# Substitutions in a nanobody against an acyl carrier protein

The target is an acyl carrier protein from Eisenbacteria bacterium.

Target sequence: MDDVLTQQVFSALAKVKPGVGEGLTAERTLESLGLDSLDTITLLFELEDQVGVSIPDEEARSARTVGDVIECIRRLKRVVAAGP

Starting nanobody, numbered sequentially along the chain: QVQLQESGGGLVQPGGSLRLSCAASGSISEINRMGWYRQAPGKQREQVATIRSSGIALYADSVKGRFTISRDNAKNTVYLQMNSLKPEDTAVYYCNAYALDELGIEPSSWGQGTQVTVSS

Predicted starting complex, target first:
Amino acid sequence: MDDVLTQQVFSALAKVKPGVGEGLTAERTLESLGLDSLDTITLLFELEDQVGVSIPDEEARSARTVGDVIECIRRLKRVVAAGP
Amino acid sequence: QVQLQESGGGLVQPGGSLRLSCAASGSISEINRMGWYRQAPGKQREQVATIRSSGIALYADSVKGRFTISRDNAKNTVYLQMNSLKPEDTAVYYCNAYALDELGIEPSSWGQGTQVTVSS
């Protein structure tokens, strides 16, 4: 449970949709959390603010579950860490 | 590195308008997102408005309907039109940019800030 990215994603979701934090698991779909199109855009901006890296639009559009979001960010951060 | 230069701040009476500009320069491959944050004395920095290269924008509730963000991708410049200004809008306004490099990820860049003061 030392996964900072998971905590950051859950925190961002709770900020966008107050009260959602009780039932969050990686298997939940973004749709099942009640997020509309504006909520999803807001989530994207909030995630970038929390993790400090840019998320390309096409990566954001492909995510369907909370787990997809977490793995997208993990992959993007792994690419940066690999360096030149 | 991206360098950000803000301009357009100043002193204005309540109800007045200002237009902020922020120009990005330096070694730029692509700027995915630009935006404005503000920090009043004794308060945390807060998001005011952000805009993606696609034109999709997000506003803080406190400025919705009064502020408009826009961007000129050819000039790598973002603008904030601030109308119906109130004393509570007084703050240092910071420009922020998220750029993409060949790896697709860069830390955000910040300007040095421009003061906006709304006072009678």
């Amino acid at each position: 449970m030392d996964d900072v990215l998971t905590q950051q994603v859950f925190s961002a979701l709770a900020k966008v949709k107050p009260g959602v934090g009780e039932g969050l698991t990686a298997e939940r779909t973004l749709e099942s959390l009640g997020l509309d199109s504006l909520d999803t855009i807001t989530l994207l901006f909030e995630l970038e603010d929390q993790v400090g890296v840019s998320i390309p639009d096409e990566e954001a559009r492909s995510a369907r579950t909370v787990g997809d979001v977490i793995e997208c960010i993990r992959r993007l951060k792994r690419v940066v860490a690999a360096g030149p | 590195q991206v360098q950000l230069q803000e301009s357009g701040g100043g002193l204005v009476q309540p109800g007045g308008s200002l237009r902020l500009s922020c120009a990005a320069s330096g070694s730029i491959s692509e700027i995915n997102r630009m935006g404005w944050y503000r920090q009043a004395p004794g308060k945390q920095r807060e998001q005011v408005a952000t805009i993606r290269s696609s034109g999709i924008a997000l506003y803080a509730d406190s400025v919705k309907g009064r502020f408009t963000i826009s961007r000129d991708n050819a000039k790598n410049t973002v603008y904030l039109q601030m109308n119906s200004l109130k004393p509570e809008d007084t703050a240092v306004y910071y420009c922020n940019a998220y750029a993409l490099d060949e790896l697709g990820i860069e830390p955000s860049s910040w300007g040095q800030g421009t003061q906006v003061t709304v006072s009678s």

Every structure and outcome here reflects a prediction model's reading of the interface rather than a laboratory measurement.

## Arg33 to Leu

The first trial replaced the binder's Arg33, in CDR1, with Leu. The arginine formed salt bridges with the target's Glu48 and Asp49, lay against Phe45 and Glu48, and hydrogen-bonded to the Phe45 backbone. Predicted binding was weaker, and the variant could not be placed reliably. Leucine probably left the two carboxylates without a positive partner. The starting design remained the template, the best design so far.

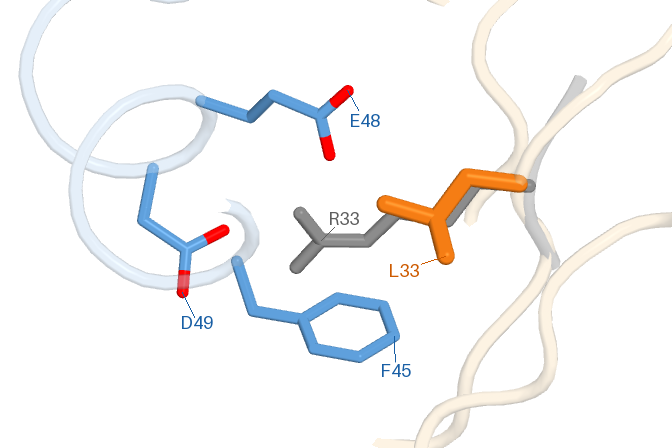
Arg33 to Leu near the target's Phe45, Glu48 and Asp49, overlaid on the earlier pose, with the old side chain gray, the new one orange and target residues blue. Dashes in these pictures mark polar contacts in a single prediction; only those that persist from model to model count as bonds in the text.

## Pro107 to Gln

The binder's Pro107, in CDR3, only grazed the target's Gly52 and was changed to Gln. The variant ranked worse, with an uncertain placement. So slight a contact does not explain this, though proline's rigid ring may have helped shape the loop.

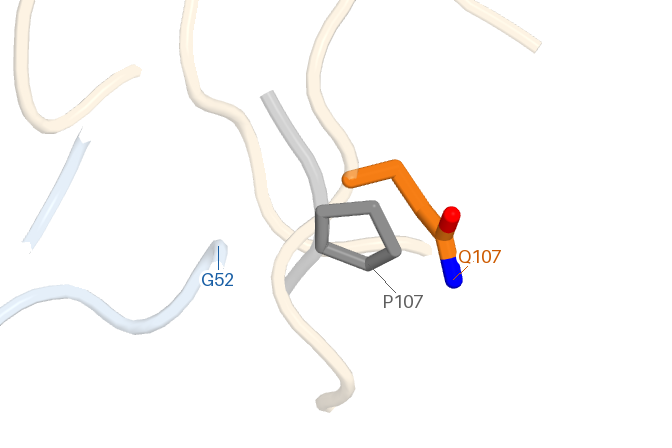
Pro107 to Gln beside the target's Gly52.

## Ala57 to Tyr

In CDR2, the binder's Ala57 had no lasting target contact and became Tyr. This was predicted to improve binding, and the variant became the template. The tyrosine just brushed the target's Ile41 and Phe45, while the binder's Leu103 and Ile105 lost their packing on the target's Val79 and Val80, respectively. These contacts offer no clear reason for the gain.

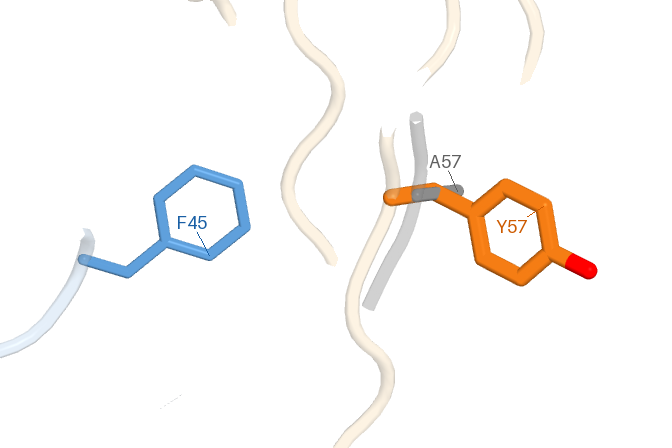
Ala57 to Tyr near the target's Phe45.

## Arg33 to Phe

Phe was tried in place of the binder's Arg33, the partner of the target's Phe45, Glu48 and Asp49. It was computed to be strongly unfavorable, and no dependable complex emerged. An aromatic ring could in principle pack on Phe45, but it cannot form salt bridges.

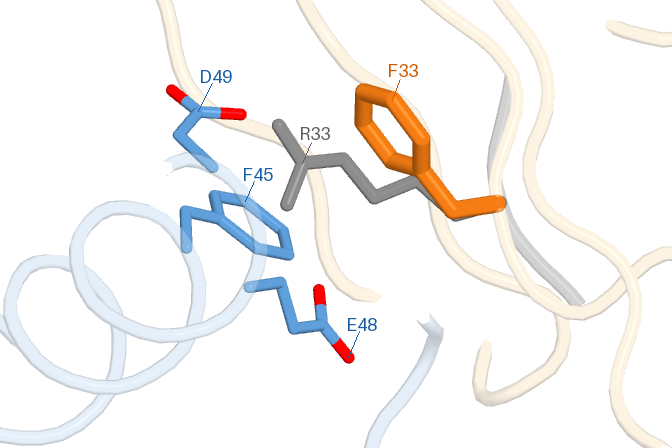
Arg33 to Phe, overlaid on the earlier pose, with the target's Phe45, Glu48 and Asp49.

## Leu58 to Glu and Tyr98 to Leu

The binder's Leu58, which rested on the target's Thr42 and Phe45, became Glu, and Tyr98 became Leu. The tyrosine had covered the target's Glu48, Gly52, Val53 and Ser54, hydrogen-bonding to Asp49 and the Glu48 backbone. The pair ranked far worse and had no settled pose. Either a negative charge beside Phe45 or the loss of the ring could have been responsible.

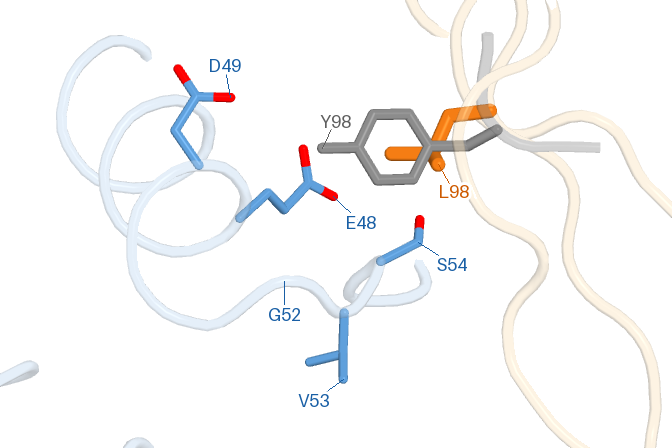
Tyr98 to Leu with the target's Glu48, Asp49, Gly52, Val53 and Ser54.

## Tyr98 to Phe

Changing the binder's Tyr98 to Phe removed only the hydroxyl that bonded to the target's Asp49 and Glu48 backbone. Predicted binding was essentially unchanged, so the template kept Tyr. The ring still covered Glu48 and Gly52 through Ser54, and the binder's Ile105 regained the target's Val80. The two hydrogen bonds apparently added little overall.

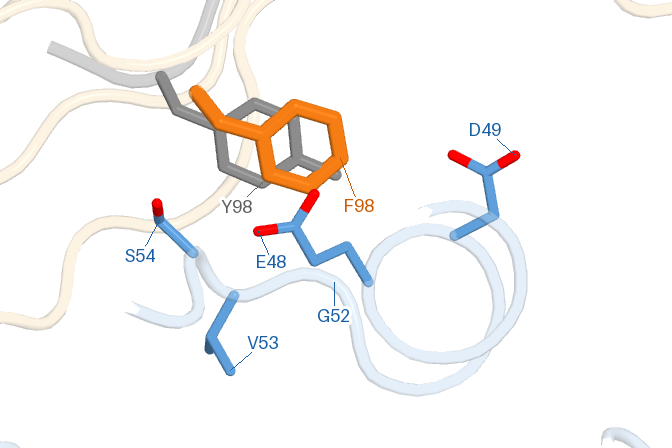
Tyr98 to Phe with the target's Glu48, Asp49, Gly52, Val53 and Ser54.

## Arg52 to Ser and Tyr98 to Asp

The binder's Arg52 became Ser, while Tyr98, lying over the target's Glu48 and Gly52 through Ser54, became Asp. The arginine had formed salt bridges with the target's Glu48 and Asp57, packed against Leu44 and Phe45, and hydrogen-bonded to the Ile55 backbone. Together the substitutions were predicted to destabilize the complex severely, leaving its arrangement uncertain. Losing a positive charge and adding a negative one both plausibly hurt on this acidic surface.

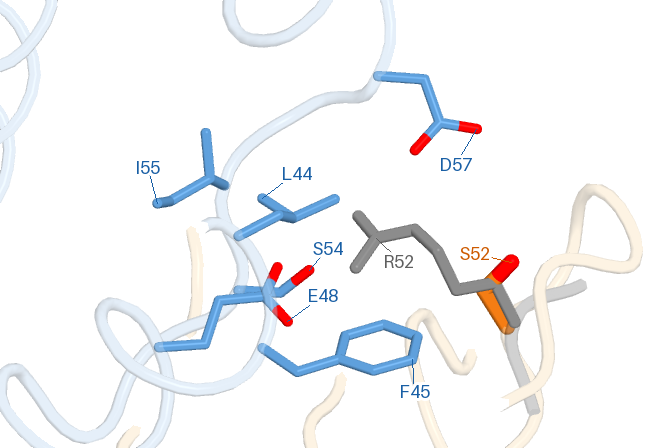
Arg52 to Ser, overlaid on the earlier pose, with the target's Leu44, Phe45, Glu48, Ser54, Ile55 and Asp57.

## Thr50 to Leu and Asp101 to Val

The binder's Thr50, which touched the target's Phe45, became Leu, and Asp101, which had no consistent contact, became Val. The variant ranked better, and both substitutions entered the template. Leu50 stayed on Phe45, and Val101 still had no regular partner. The binder's Gln47 gained a hydrogen bond to the target's Asp49, while its Ser108 lost a backbone bond to the target's Gly52. A more hydrophobic neighbor for Phe45 or one less negative charge may have helped, but neither substitution was tested alone.

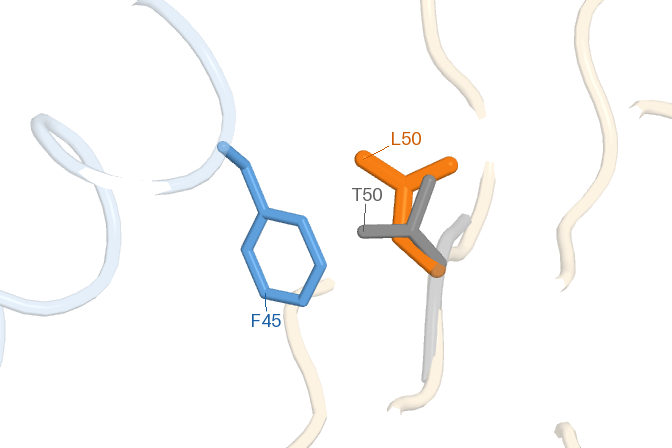
Thr50 to Leu against the target's Phe45.

## Leu50 to Ile and Ile56 to Tyr

In CDR2, the binder's Leu50, on the target's Phe45, became Ile, and Ile56, on the target's Ile41, became Tyr. Predicted binding was much weaker, without a trustworthy pose. Different branching at 50 or added bulk at 56 could have spoiled the fit.

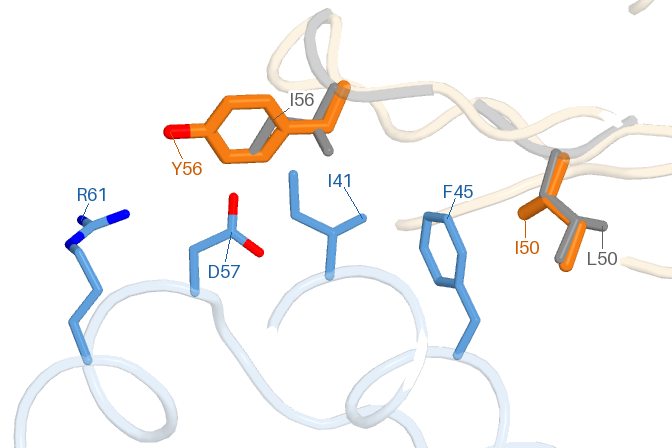
Ile56 to Tyr and Leu50 to Ile with the target's Ile41, Phe45, Asp57 and Arg61.

## Arg33 to Met

Met replaced the binder's Arg33, which lay along the target's Phe45 and paired with Glu48 and Asp49. The substitution was predicted to impair binding greatly, and the docking became uncertain. Methionine is long and flexible but neutral, suggesting that reach alone was insufficient.

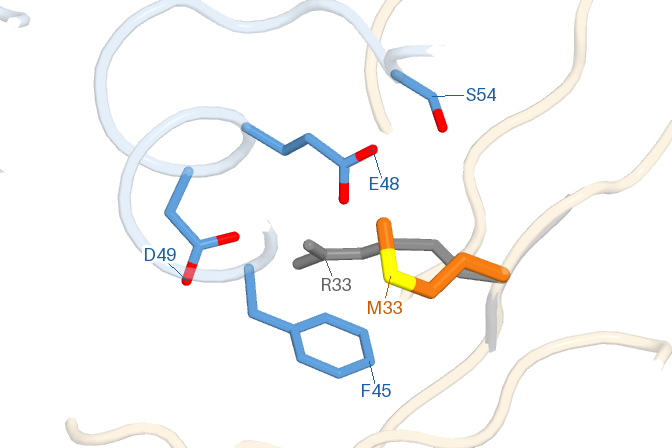
Arg33 to Met, overlaid on the earlier pose, with the target's Phe45, Glu48, Asp49 and Ser54.

## Arg52 to Met

The binder's Arg52, which linked the target's Glu48, Asp57 and Ile55 backbone while packing on Leu44 and Phe45, became Met. This ranked far worse and gave no reliable placement. Methionine can mimic arginine's hydrocarbon stem, so the charged, hydrogen-bonding tip was probably what it lacked.

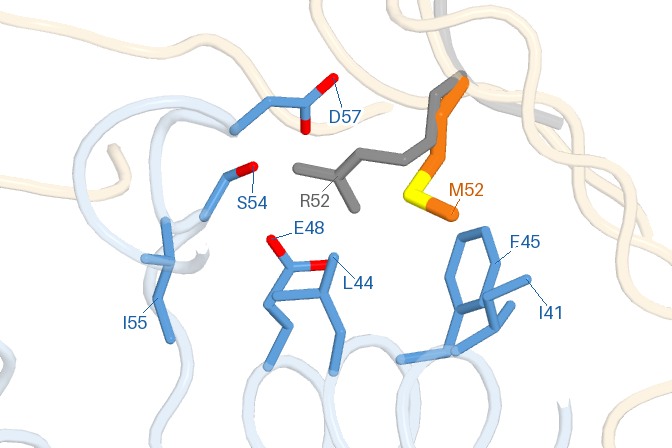
Arg52 to Met, overlaid on the earlier pose, with the target's Ile41, Leu44, Phe45, Glu48, Ser54, Ile55 and Asp57.

## Leu58 to Gly

The binder's Leu58, now touching the target's Ile41 as well as Thr42 and Phe45, was reduced to Gly. The change was computed to be highly unfavorable, and the pose was unresolved. Removing the side chain presumably uncovered this largely hydrophobic helix face and may have loosened the binder's backbone.

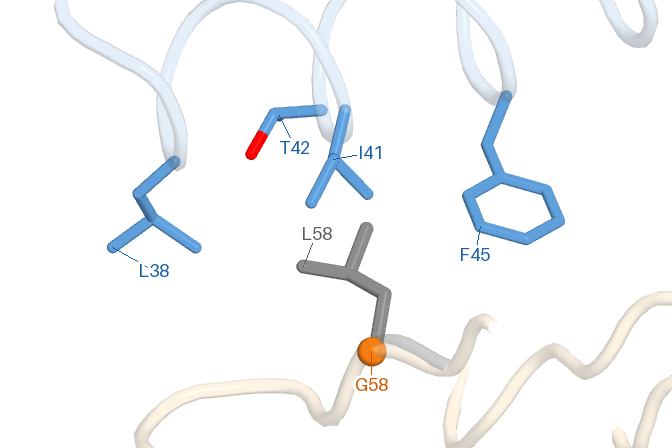
Leu58 to Gly, overlaid on the earlier pose, with the target's Leu38, Ile41, Thr42 and Phe45.

## Arg52 to Val

Val took the place of the binder's Arg52, the bridge between the target's Glu48 and Asp57. Predicted binding was far weaker, with no well-defined complex. Short and nonpolar, valine likely could satisfy neither those acids nor the Ile55 backbone.

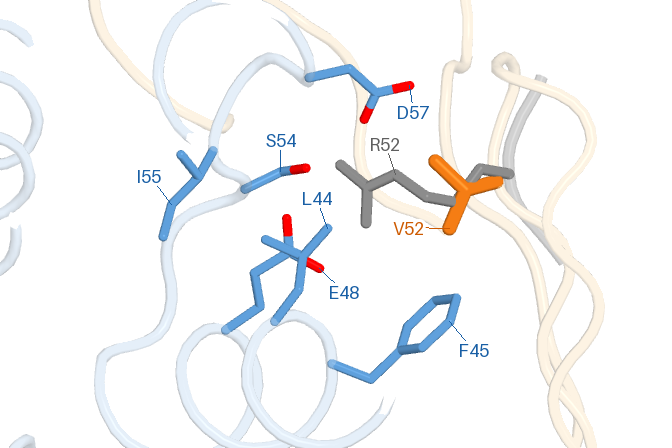
Arg52 to Val, overlaid on the earlier pose, with the target's Leu44, Phe45, Glu48, Ser54, Ile55 and Asp57.

## Tyr98 to Phe with Leu50 and Val101 present

The binder's Tyr98 was again changed to Phe. In this template it covered the target's Gly52 through Ser54 and hydrogen-bonded to the Glu48 backbone, but no longer to Asp49. The variant ranked far better and became the template.

Phe98 kept the packing and gave up the hydrogen bond. The binder's Asn32 gained a bond to the target's Ile55 backbone, and the binder's Gly104 formed backbone bonds with the target's Val79 and Val80. Removing the hydroxyl may have let CDR3 settle against that helix. Since the same substitution had been neutral earlier, its benefit seemed to depend on Leu50, Val101 or both.

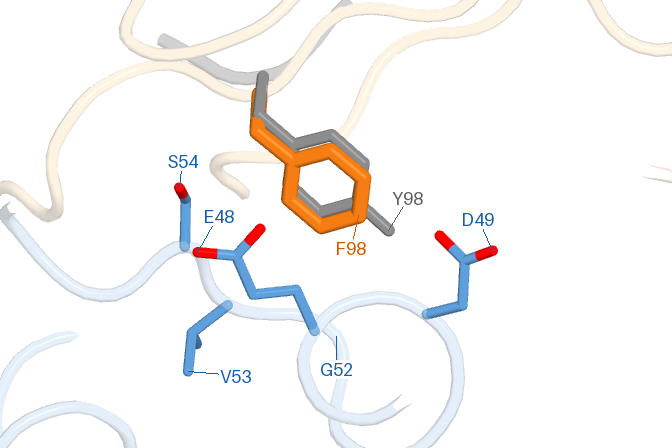
Tyr98 to Phe with the target's Glu48, Asp49, Gly52, Val53 and Ser54.

## Arg33 to Phe and Leu50 to Ala

Two binder residues on the target's Phe45 changed together: Arg33, also paired with Glu48 and Asp49, to Phe, and Leu50 to Ala. This was predicted to impair binding severely, and no convincing pose was found. Phe33 alone had been very unfavorable in an earlier template, so alanine's share could not be judged.

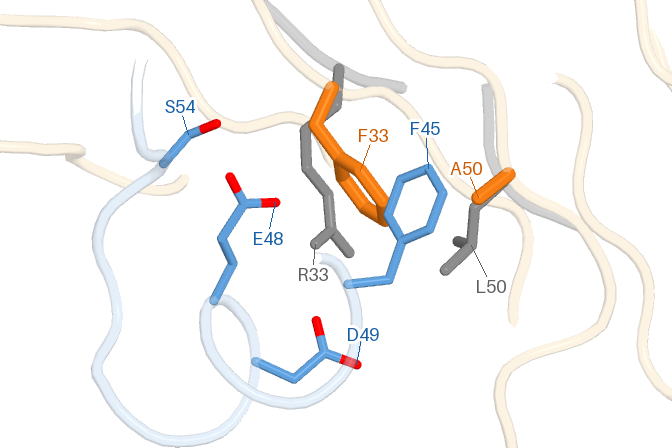
Arg33 to Phe and Leu50 to Ala, overlaid on the earlier pose, with the target's Phe45, Glu48, Asp49 and Ser54.

## Arg33 to Lys

Lys at the binder's position 33 retained the positive charge with which Arg had engaged the target's Glu48 and Asp49. It ranked far worse, and its placement was doubtful. Charge alone seemed inadequate, perhaps because only arginine's broad guanidinium group could serve both acids and the Phe45 backbone at once.

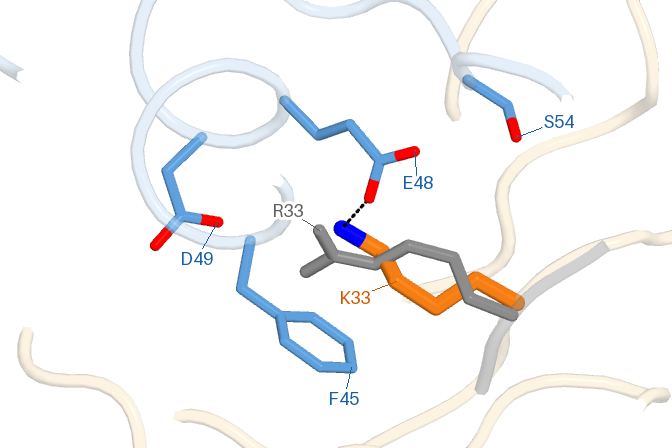
Arg33 to Lys with the target's Phe45, Glu48, Asp49 and Ser54.

## Leu103 to Gln and Ser108 to Tyr

The binder's Leu103, against the target's Val79 and Ala82, became Gln, and Ser108, skimming the target's Gly52, became Tyr. The ranking hardly moved, and neither was carried forward. Gln103 lost Val79, kept Ala82 and hydrogen-bonded to the target's Gly83 backbone, while Tyr108 lay against Gly52. These positions may be tolerant, or gains and losses may have cancelled.

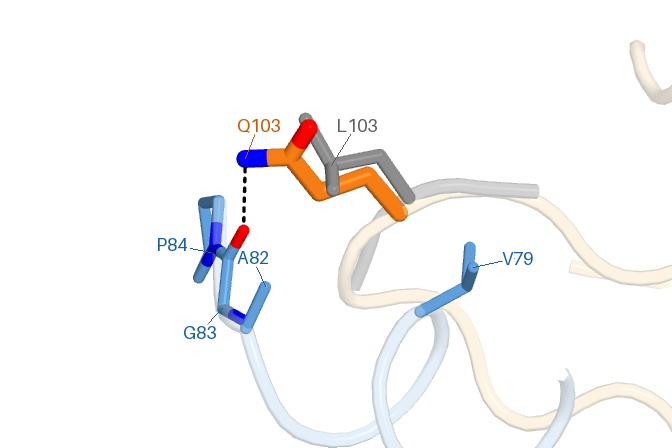
Leu103 to Gln with the target's Val79, Ala82, Gly83 and Pro84.

## Val101 to Trp and Pro107 to Tyr

The binder's Val101 became Trp and Pro107 became Tyr. By now Val101 nestled among the target's Val53, Leu76, Val79 and Val80, and Pro107 touched Val53 and Val80. The pair was predicted to destabilize the complex greatly. Trp101 reached only the target's Pro84, Tyr107 had no stable contact, and the binder's Asn32 and Gly104 lost their bonds to the target backbone. One or both rings were probably too large for this patch.

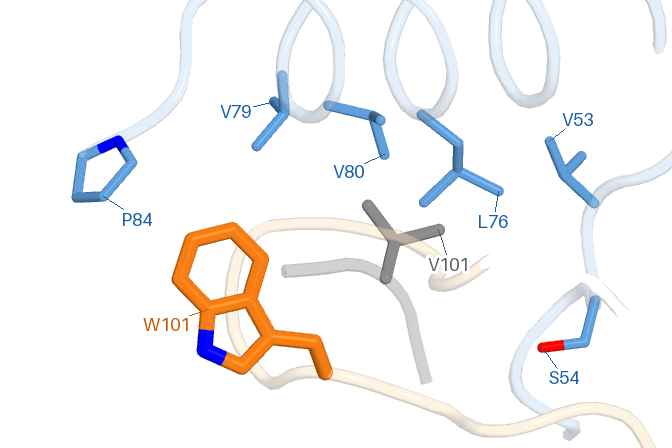
Val101 to Trp with the target's Val53, Ser54, Leu76, Val79, Val80 and Pro84.

## Ile105 to Val

The binder's Ile105, now only in glancing contact with the target's Val80, was shortened to Val. Predicted binding stayed about the same, and the template kept Ile. Valine made the same marginal contact, so the extra carbon probably contributed little.

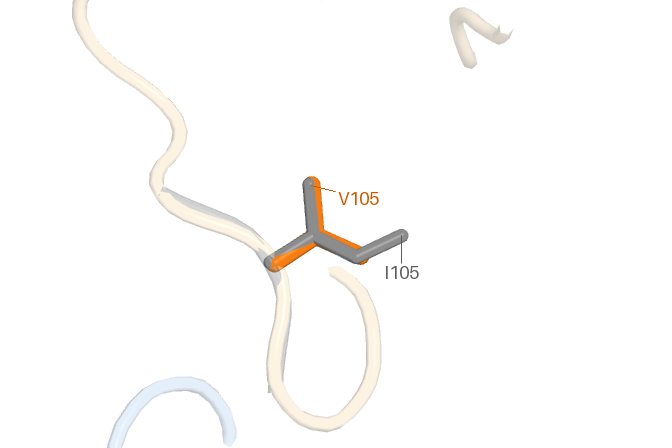
Ile105 to Val, with no target residue near enough to be drawn.

## The resulting design and the target's preferences

The best design carried Thr50 to Leu, Ala57 to Tyr, Tyr98 to Phe and Asp101 to Val. It ranked far better than the start, and its interface was predicted with confidence.

Final sequence: QVQLQESGGGLVQPGGSLRLSCAASGSISEINRMGWYRQAPGKQREQVALIRSSGIYLYADSVKGRFTISRDNAKNTVYLQMNSLKPEDTAVYYCNAFALVELGIEPSSWGQGTQVTVSS

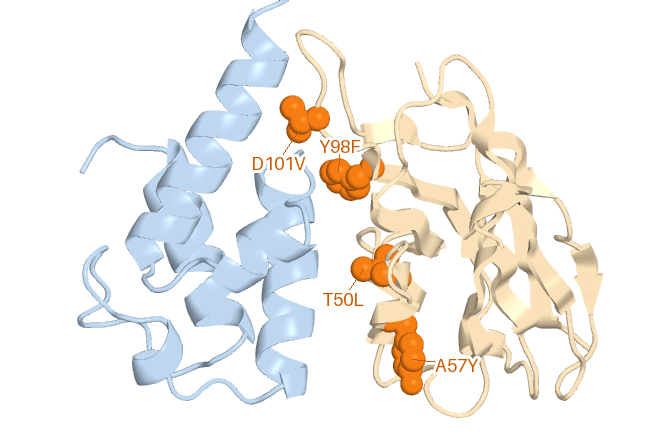
The whole final complex, with the target pale blue, the binder pale orange and side chains that differ from the start as orange spheres.

The predictions favored arginine at binder positions 33 and 52, facing the target's Glu48, Asp49 and Asp57. Every replacement tried ranked worse, even lysine at 33. Beside these salt bridges, the target's Ile41, Thr42 and Phe45 were best served by the binder's aliphatic Leu50, Ile56 and Leu58. Tyr57 was favorable despite minimal contact.

In CDR3, the predictions favored an aromatic ring at 98 over the target's Gly52 through Ser54, preferably Phe once Leu50 and Val101 were present. Compact Val101 and Pro107 suited the target's Val53, Leu76, Val79 and Val80, with the binder's Gly104 adding backbone hydrogen bonds. Binder positions 103, 105 and 108 appeared more forgiving.

The predictions argued against losing either arginine, stripping the side chain from 58 or replacing Pro107. With less certainty, because these substitutions came in pairs, they also disfavored acidic residues at 58 or 98 and bulky rings at 56 or 101.